Side-chain recognition between a minibinder and a pyrophosphokinase

A leucine on a helix of the target lies against several nonpolar side chains of the starting binder, a helical protein of 93 residues. The target is 2-amino-4-hydroxy-6-hydroxymethyldihydropteridine pyrophosphokinase from Bacteroidota, an enzyme of folate synthesis.

Target sequence: MHTAYLGLGSNLGNRKRNMLDAVTLLNEYVGEVVSSSSYYESEPWGFDSPNKFINMCVRVSTPLSPDQLLAATQRVERLLGRTEKSRHGIYEDRIIDIDILLFDDVHVDAPNLTIPHPQMYERDFVMVPLREVLEG

Starting binder: MSEIERRLERVNRKLEELSEQLAEVERSELTPAEVARLERIGRAYRRQLEELMRIADELEAQGEMEKVEELHERVMETFVRLARLFHRAAREQ

The predicted pose of the binder on its target:
């Protein structure tokens, strides 16, 4: 079993419902969600969006490899996007972003996957919730 | 007291009752009967989570964002606890 830390973000629709739906699907497709952080709301920064952005982090226990985890998180993103598209009949890019922040003590430097996540240390809306699940 | 506050109090009381029932199951060996009890407790928790989400939507529409945040933190914590119990129960079946 591996320990992975995932960052979740949403700025479309019912953002908190999207977070719950995402965590539900992660629990199904990735593994046991062991802990979750508080939500962090931030002003749009460099984004052209009428909705504020919220972020959270989760710690998961998973049997998946880093590549399998990437595929599983991408599947969760697609399922939530497909669900919203079906409901509205309109194409939207996505309602949820899921990033792999950390995976055990592993370093990955591939074209499609970088672990530790390359921008997490620069962003309080990532680092603050991450600290909550690292400690608990 | 507003209708929303009364609904929230009712949900909180039921969550406390379910938490006590859960603690009893956690102290016992997980037999098939106790797994079935966990599943019933889980379904009851899910119904309360759904009501909390509806209350949160109503509070958001009223602009009560601090209450919305507090409620959603509780919702997520409760879900994570249920998810962990579901995984434990599944291993026993």
């Amino acid at each position: 079993m591996h320990t992975a830390y995932l960052g979740l973000g949403s700025n479309l629709g019912n953002r908190k419902r999207n977070m719950l739906d995402a965590v539900t699907l992660l629990n199904e497709y990735v593994g046991e969600v062991v802990s979750s952080s508080s939500y962090y709301e931030s002003e749009p920064w460099g984004f052209d969006s009428p909705n504020k952005f919220i972020n959270m982090c989760v710690r998961v226990s998973t049997p998946l490899s880093p590549d399998q985890l990437l595929a599983a998180t991408q599947r969760v993103e697609r399922l939530l996007g497909r669900t919203e598209k079906s409901r509205h009949g309109i194409y939207e890019d996505r309602i949820i972003d899921i990033d792999i922040l950390l995976f055990d003590d592993v370093h990955v430097d591939a074209p499609n996957l970088t672990i530790p996540h390359p921008q997490m240390y620069e962003r309080d809306f990532v680092m603050v919730p991450l600290r909550e699940v690292l400690e608990g | 007291m507003s209708e929303i506050e009364r609904r929230l109090e009712r949900v909180n009381r039921k969550l406390e009752e379910l938490s006590e029932q859960l603690a009893e199951v956690e102290r016992s060996e997980l037999t098939p009967a106790e797994v079935a009890r966990l599943e019933r407790i889980g379904r009851a928790y899910r119904r309360q989570l759904e009501e909390l989400m509806r209350i949160a939507d109503e509070l958001e529409a009223q602009g009560e964002m601090e209450k919305v945040e507090e409620l959603h933190e509780r919702v997520m914590e409760t879900f994570v606890r249920l998810a962990r119990l579901f995984h434990r129960a599944a291993r026993e079946q």

That leucine, Leu20, forms a hydrophobic patch with the target's Met19, Val23 and Met56. Lys16 and Arg17 lie to one side, and a strand carrying Glu32, Val33 and Val34 to another. No experiment stands behind the structures or binding outcomes described here; all are predictions.

1. If V80H is introduced into the binder, predicted binding weakens. Val80, on binder helix 3, only grazes the target strand from Val33 to Ser36. The variant cannot be placed reliably, but a larger, polar ring may fit poorly so near the strand. Valine stays.

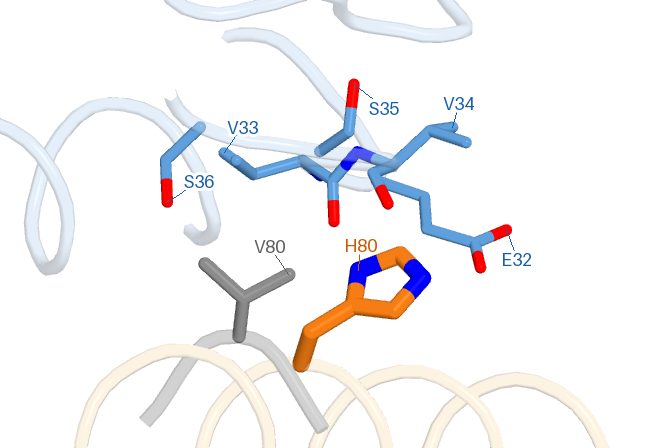
V80H overlaid on the earlier pose, with the old side chain gray, the new one orange and target residues Glu32 to Ser36 blue. The close-ups each come from a single predicted structure, whose polar contacts are dashed; the text counts only contacts that most of the models share.

2. With D57F, the direction of predicted binding is downward. Asp57, on binder helix 2, has no consistent target contact at this stage, and the variant's binding mode is uncertain, so contacts do not explain the loss. The edit is dropped.

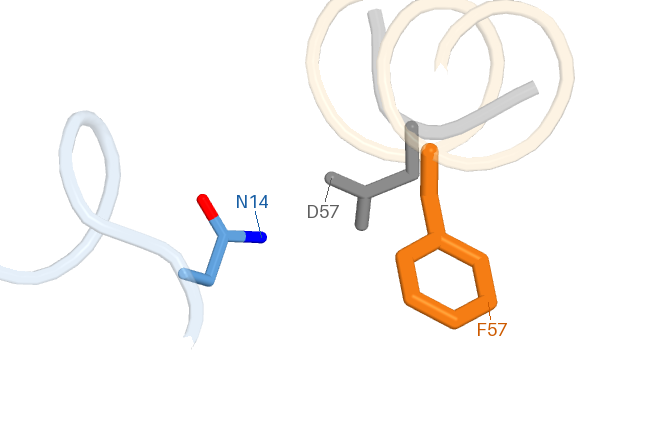
D57F overlaid on the earlier pose, near target Asn14.

3. The F79M variant is predicted to engage the target less strongly than the starting design. Phe79, on binder helix 3, rests against the target's Leu20, Val23 and Thr24. No dependable arrangement emerges for methionine, which may cover this helical surface less well than a broad, rigid ring. Phenylalanine stays.

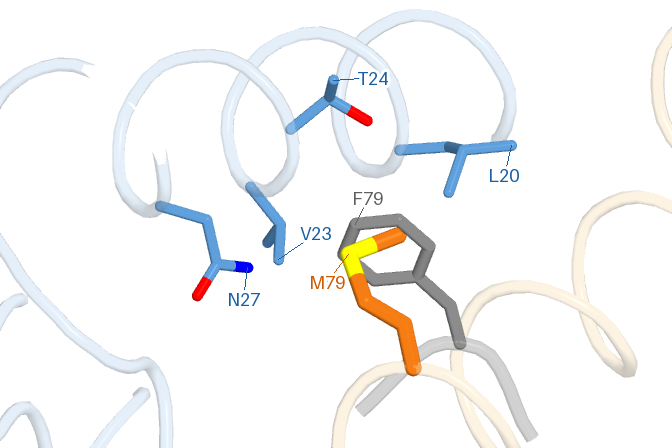
F79M with target Leu20, Val23, Thr24 and Asn27.

4. The H87N variant's modelled grip is about as tight as before. His87, late in binder helix 3, lies against target Glu32. Asparagine's contacts are unresolved, but the result suggests that the ring is dispensable in this design. The edit is not carried forward.

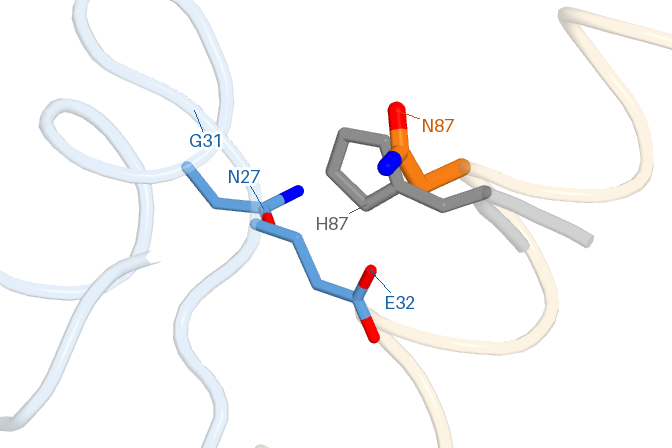
H87N with target Asn27, Gly31 and Glu32.

5. For the V80F variant, computed affinity declines. A large nonpolar ring replaces the binder valine that skims the target strand, and the model settles on no clear placement. Since histidine also fares worse here, bulk seems a likelier cause than polarity. The starting binder remains the best design so far.

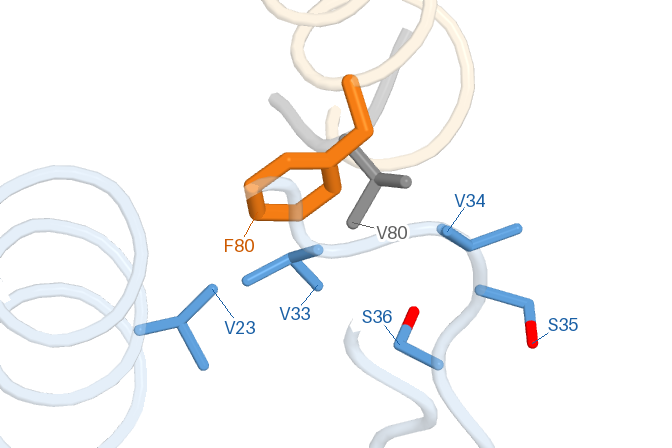
V80F overlaid on the earlier pose, with target Val23 and Val33 to Ser36.

6. If M76L is introduced, binding is expected to weaken. Met76, on binder helix 3, reaches among the target's Met19, Leu20, Val23 and Met56. Leucine is also hydrophobic, but its shorter, branched chain may follow that surface less closely; its placement is too uncertain to confirm this. Methionine stays.

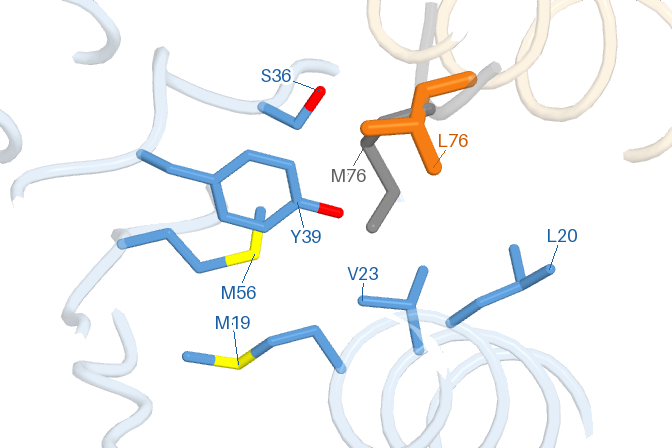
M76L overlaid on the earlier pose, with target Met19, Leu20, Val23 and Met56.

7. With E69D, predicted binding moves sharply upward. Glu69, on binder helix 3, hardly meets target Lys16, whereas Asp69 lies against it and forms a salt bridge. The charge is unchanged, so the shorter chain probably positions the carboxylate better. Binder Leu49 also gains contact with target Leu20. The edit is carried forward.

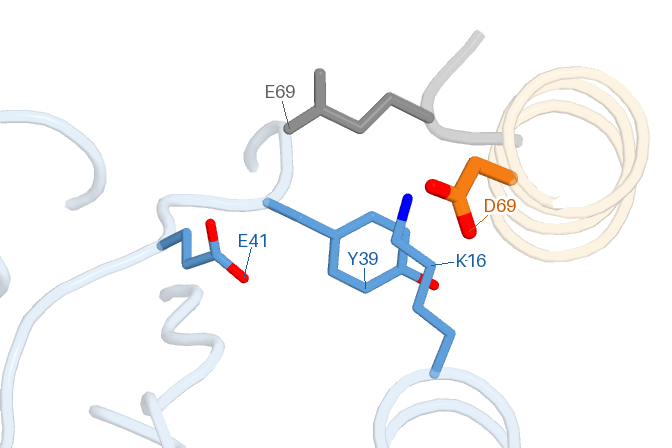
E69D with target Lys16, Tyr39 and Glu41.

8. The R91V variant is predicted to engage the target far less strongly than the best design so far. Arg91, near the end of binder helix 3, forms a salt bridge with target Glu32. The variant has no reliable bound structure, but a short, uncharged valine cannot make that pairing, which plausibly explains the loss. Arginine stays.

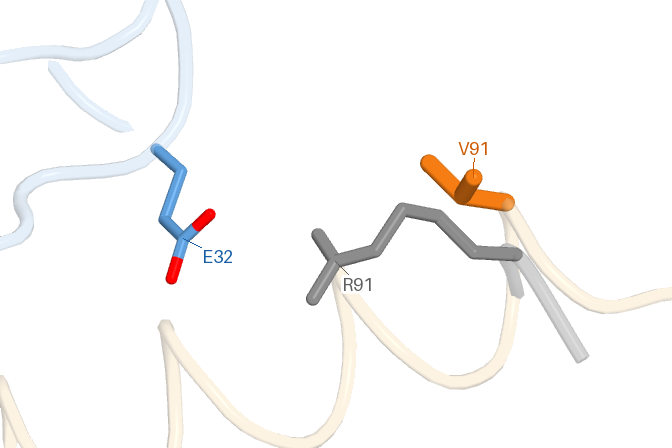
R91V with target Glu32.

9. The M53N variant's computed grip is much the same as before. Met53, on binder helix 2, leans on target Arg17, and asparagine does likewise, so this contact seems not to require a hydrophobic chain. A backbone hydrogen bond appears between binder Asp69 and target Lys16 without evident benefit. The edit is not kept.

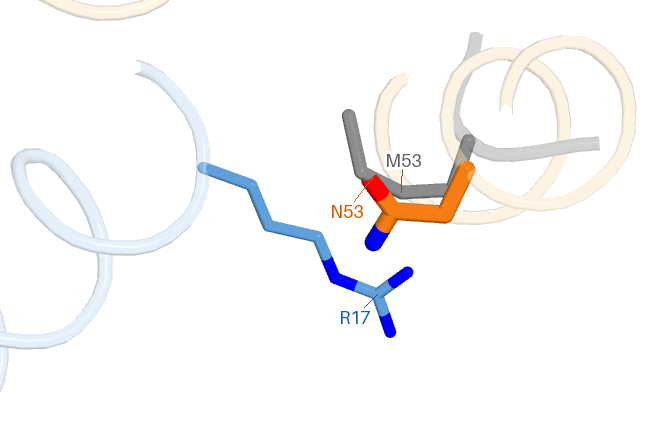
M53N with target Arg17.

10. For the H72Y variant, predicted affinity improves. At this position on binder helix 3, both histidine and tyrosine lie against the target's Lys16 and Arg17. The larger ring may cover their long side chains better, though the unchanged partners leave the cause open. H72Y joins E69D in the best design so far.

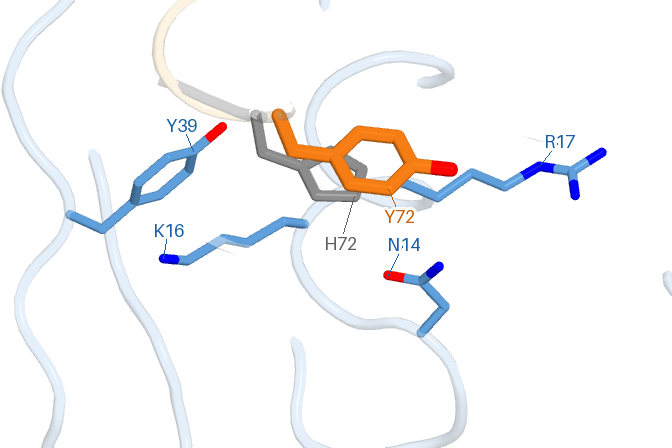
H72Y with target Asn14, Lys16, Arg17 and Tyr39.

11. If V68T is introduced, modelled binding improves. Val68, on binder helix 3, makes no lasting target contact, while threonine brushes Asn14 in a target loop. Its hydroxyl may suit that polar edge. The gain could also be indirect, since binder Met65 now meets target Gly13 and binder Tyr72 reaches target Leu20. The edit is carried forward.

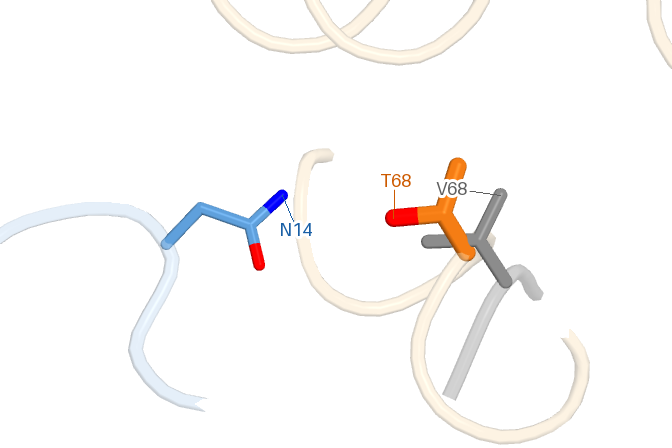
V68T with target Asn14.

12. With R84M, predicted binding shows no clear shift. Arg84, on binder helix 3, rests on target Val34 and donates a hydrogen bond to its backbone. Methionine keeps the packing without the bond, suggesting that the bond adds little net stability. The edit is not kept.

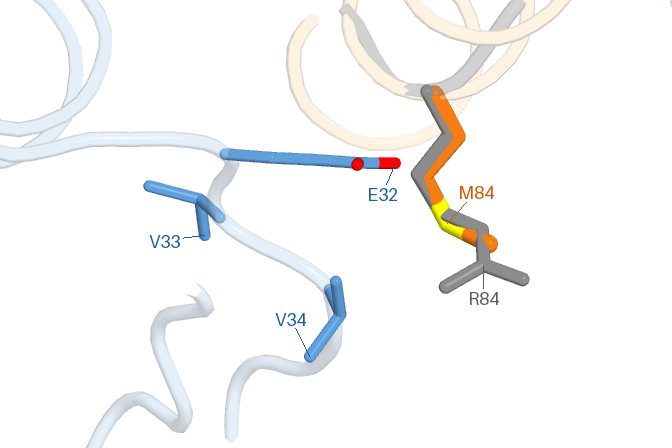
R84M with target Glu32, Val33 and Val34.

13. The M76R variant is expected to engage the target far less strongly than the best design so far. Arginine gives up methionine's contacts with the target's Met19, Leu20, Val23 and Met56. It instead hydrogen-bonds to target Ser36 and the Ser37 backbone and lies against Tyr39, while binder Phe79 loses target Leu20. The charge apparently does not suit the hydrophobic patch, and the new bonds do not compensate. Methionine stays.

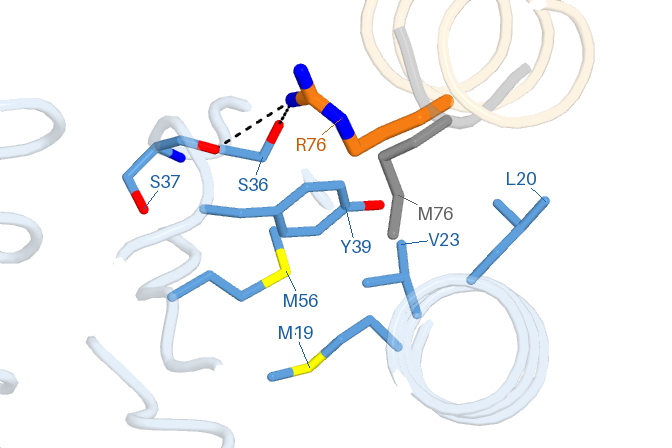
M76R with target Met19, Leu20, Val23, Ser36, Ser37, Tyr39 and Met56.

14. The V80Y variant's predicted grip is far looser than before. Binder Val80 by now sits against target Val33; tyrosine also reaches Val23 and Ser36, hydrogen-bonding to the serine. However, binder Met76 loses target Met56, binder Phe79 loses target Leu20, and binder Arg84 loses its bond to the target's Val34 backbone. The ring probably wedges its neighbours out of place, in keeping with the other bulky edits here. Valine stays.

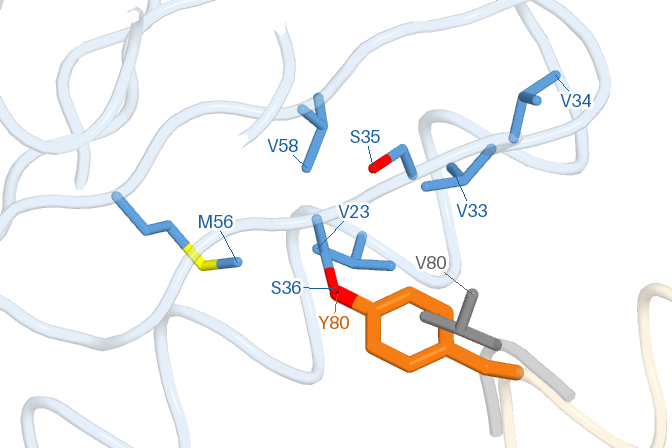
V80Y with target Val23, Val33 to Ser36, and Met56.

15. For the M76G variant, computed affinity declines. Where the binder's methionine spans the hydrophobic patch, glycine keeps only a faint contact with target Leu20. It probably leaves a gap and may also destabilize the binder helix. The edit is dropped.

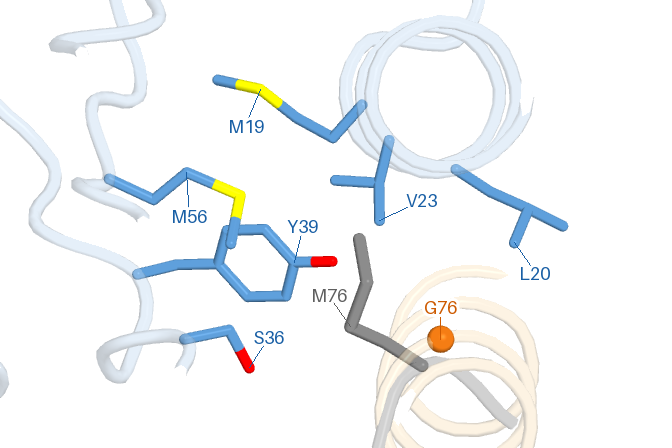
M76G with target Met19, Leu20, Val23 and Met56.

16. If F79Y is introduced, predicted binding weakens. Binder Phe79 now contacts the target's Leu20, Val23, Thr24 and Asn27. Tyrosine keeps all but Asn27, and binder Met65 loses target Gly13. Accommodating the hydroxyl may shift how the helix sits. Phenylalanine stays.

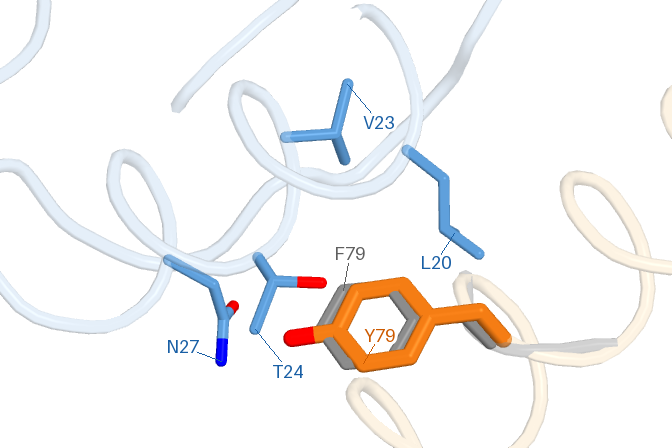
F79Y with target Leu20, Val23, Thr24 and Asn27.

The best design overall is design 11, which carries V68T/E69D/H72Y. It is predicted to bind far better than the start, and its interface is modelled with confidence.

Final binder: MSEIERRLERVNRKLEELSEQLAEVERSELTPAEVARLERIGRAYRRQLEELMRIADELEAQGEMEKTDELYERVMETFVRLARLFHRAAREQ

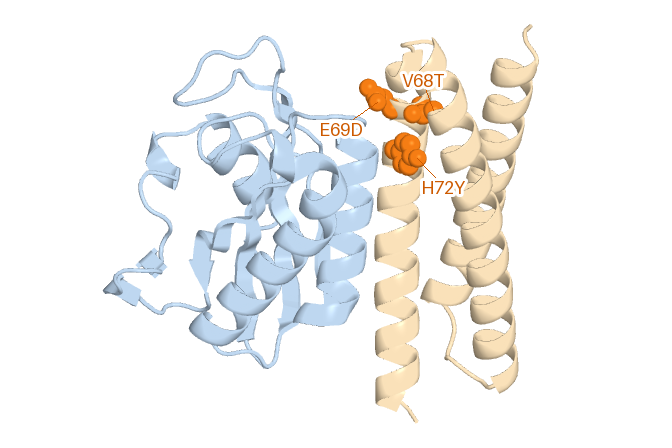
The whole final complex, with the target pale blue, the binder pale orange and the side chains changed by V68T/E69D/H72Y as orange spheres.

The predictions favor a binder whose third helix presents a closely fitted nonpolar centre. Flexible Met76 spans the target's Met19, Leu20, Val23 and Met56, the plain ring of Phe79 lies along the target helix, and compact Val80 fits beside target Val33. Binder Leu49 and Val75 add cover on target Leu20, though neither is varied.

Around that centre, the predictions favor complementary charges: a short acid at binder position 69 beside target Lys16, and arginine at 91 opposite target Glu32. They also prefer tyrosine at binder position 72 against the target's Lys16, Arg17 and Leu20, threonine at 68 near target Asn14, and aspartate at 57, which pairs with target Arg17 in the final model. Binder positions 53, 84 and 87 each tolerate the one replacement tried.

The changes to avoid in the binder, on these predictions, are rings at 80, leucine, glycine or arginine at 76, methionine or tyrosine at 79, and hydrophobic replacements for the charges at 57 and 91. New hydrogen bonds appear to be a poor trade when they cost packing around the target's Leu20 and Met56.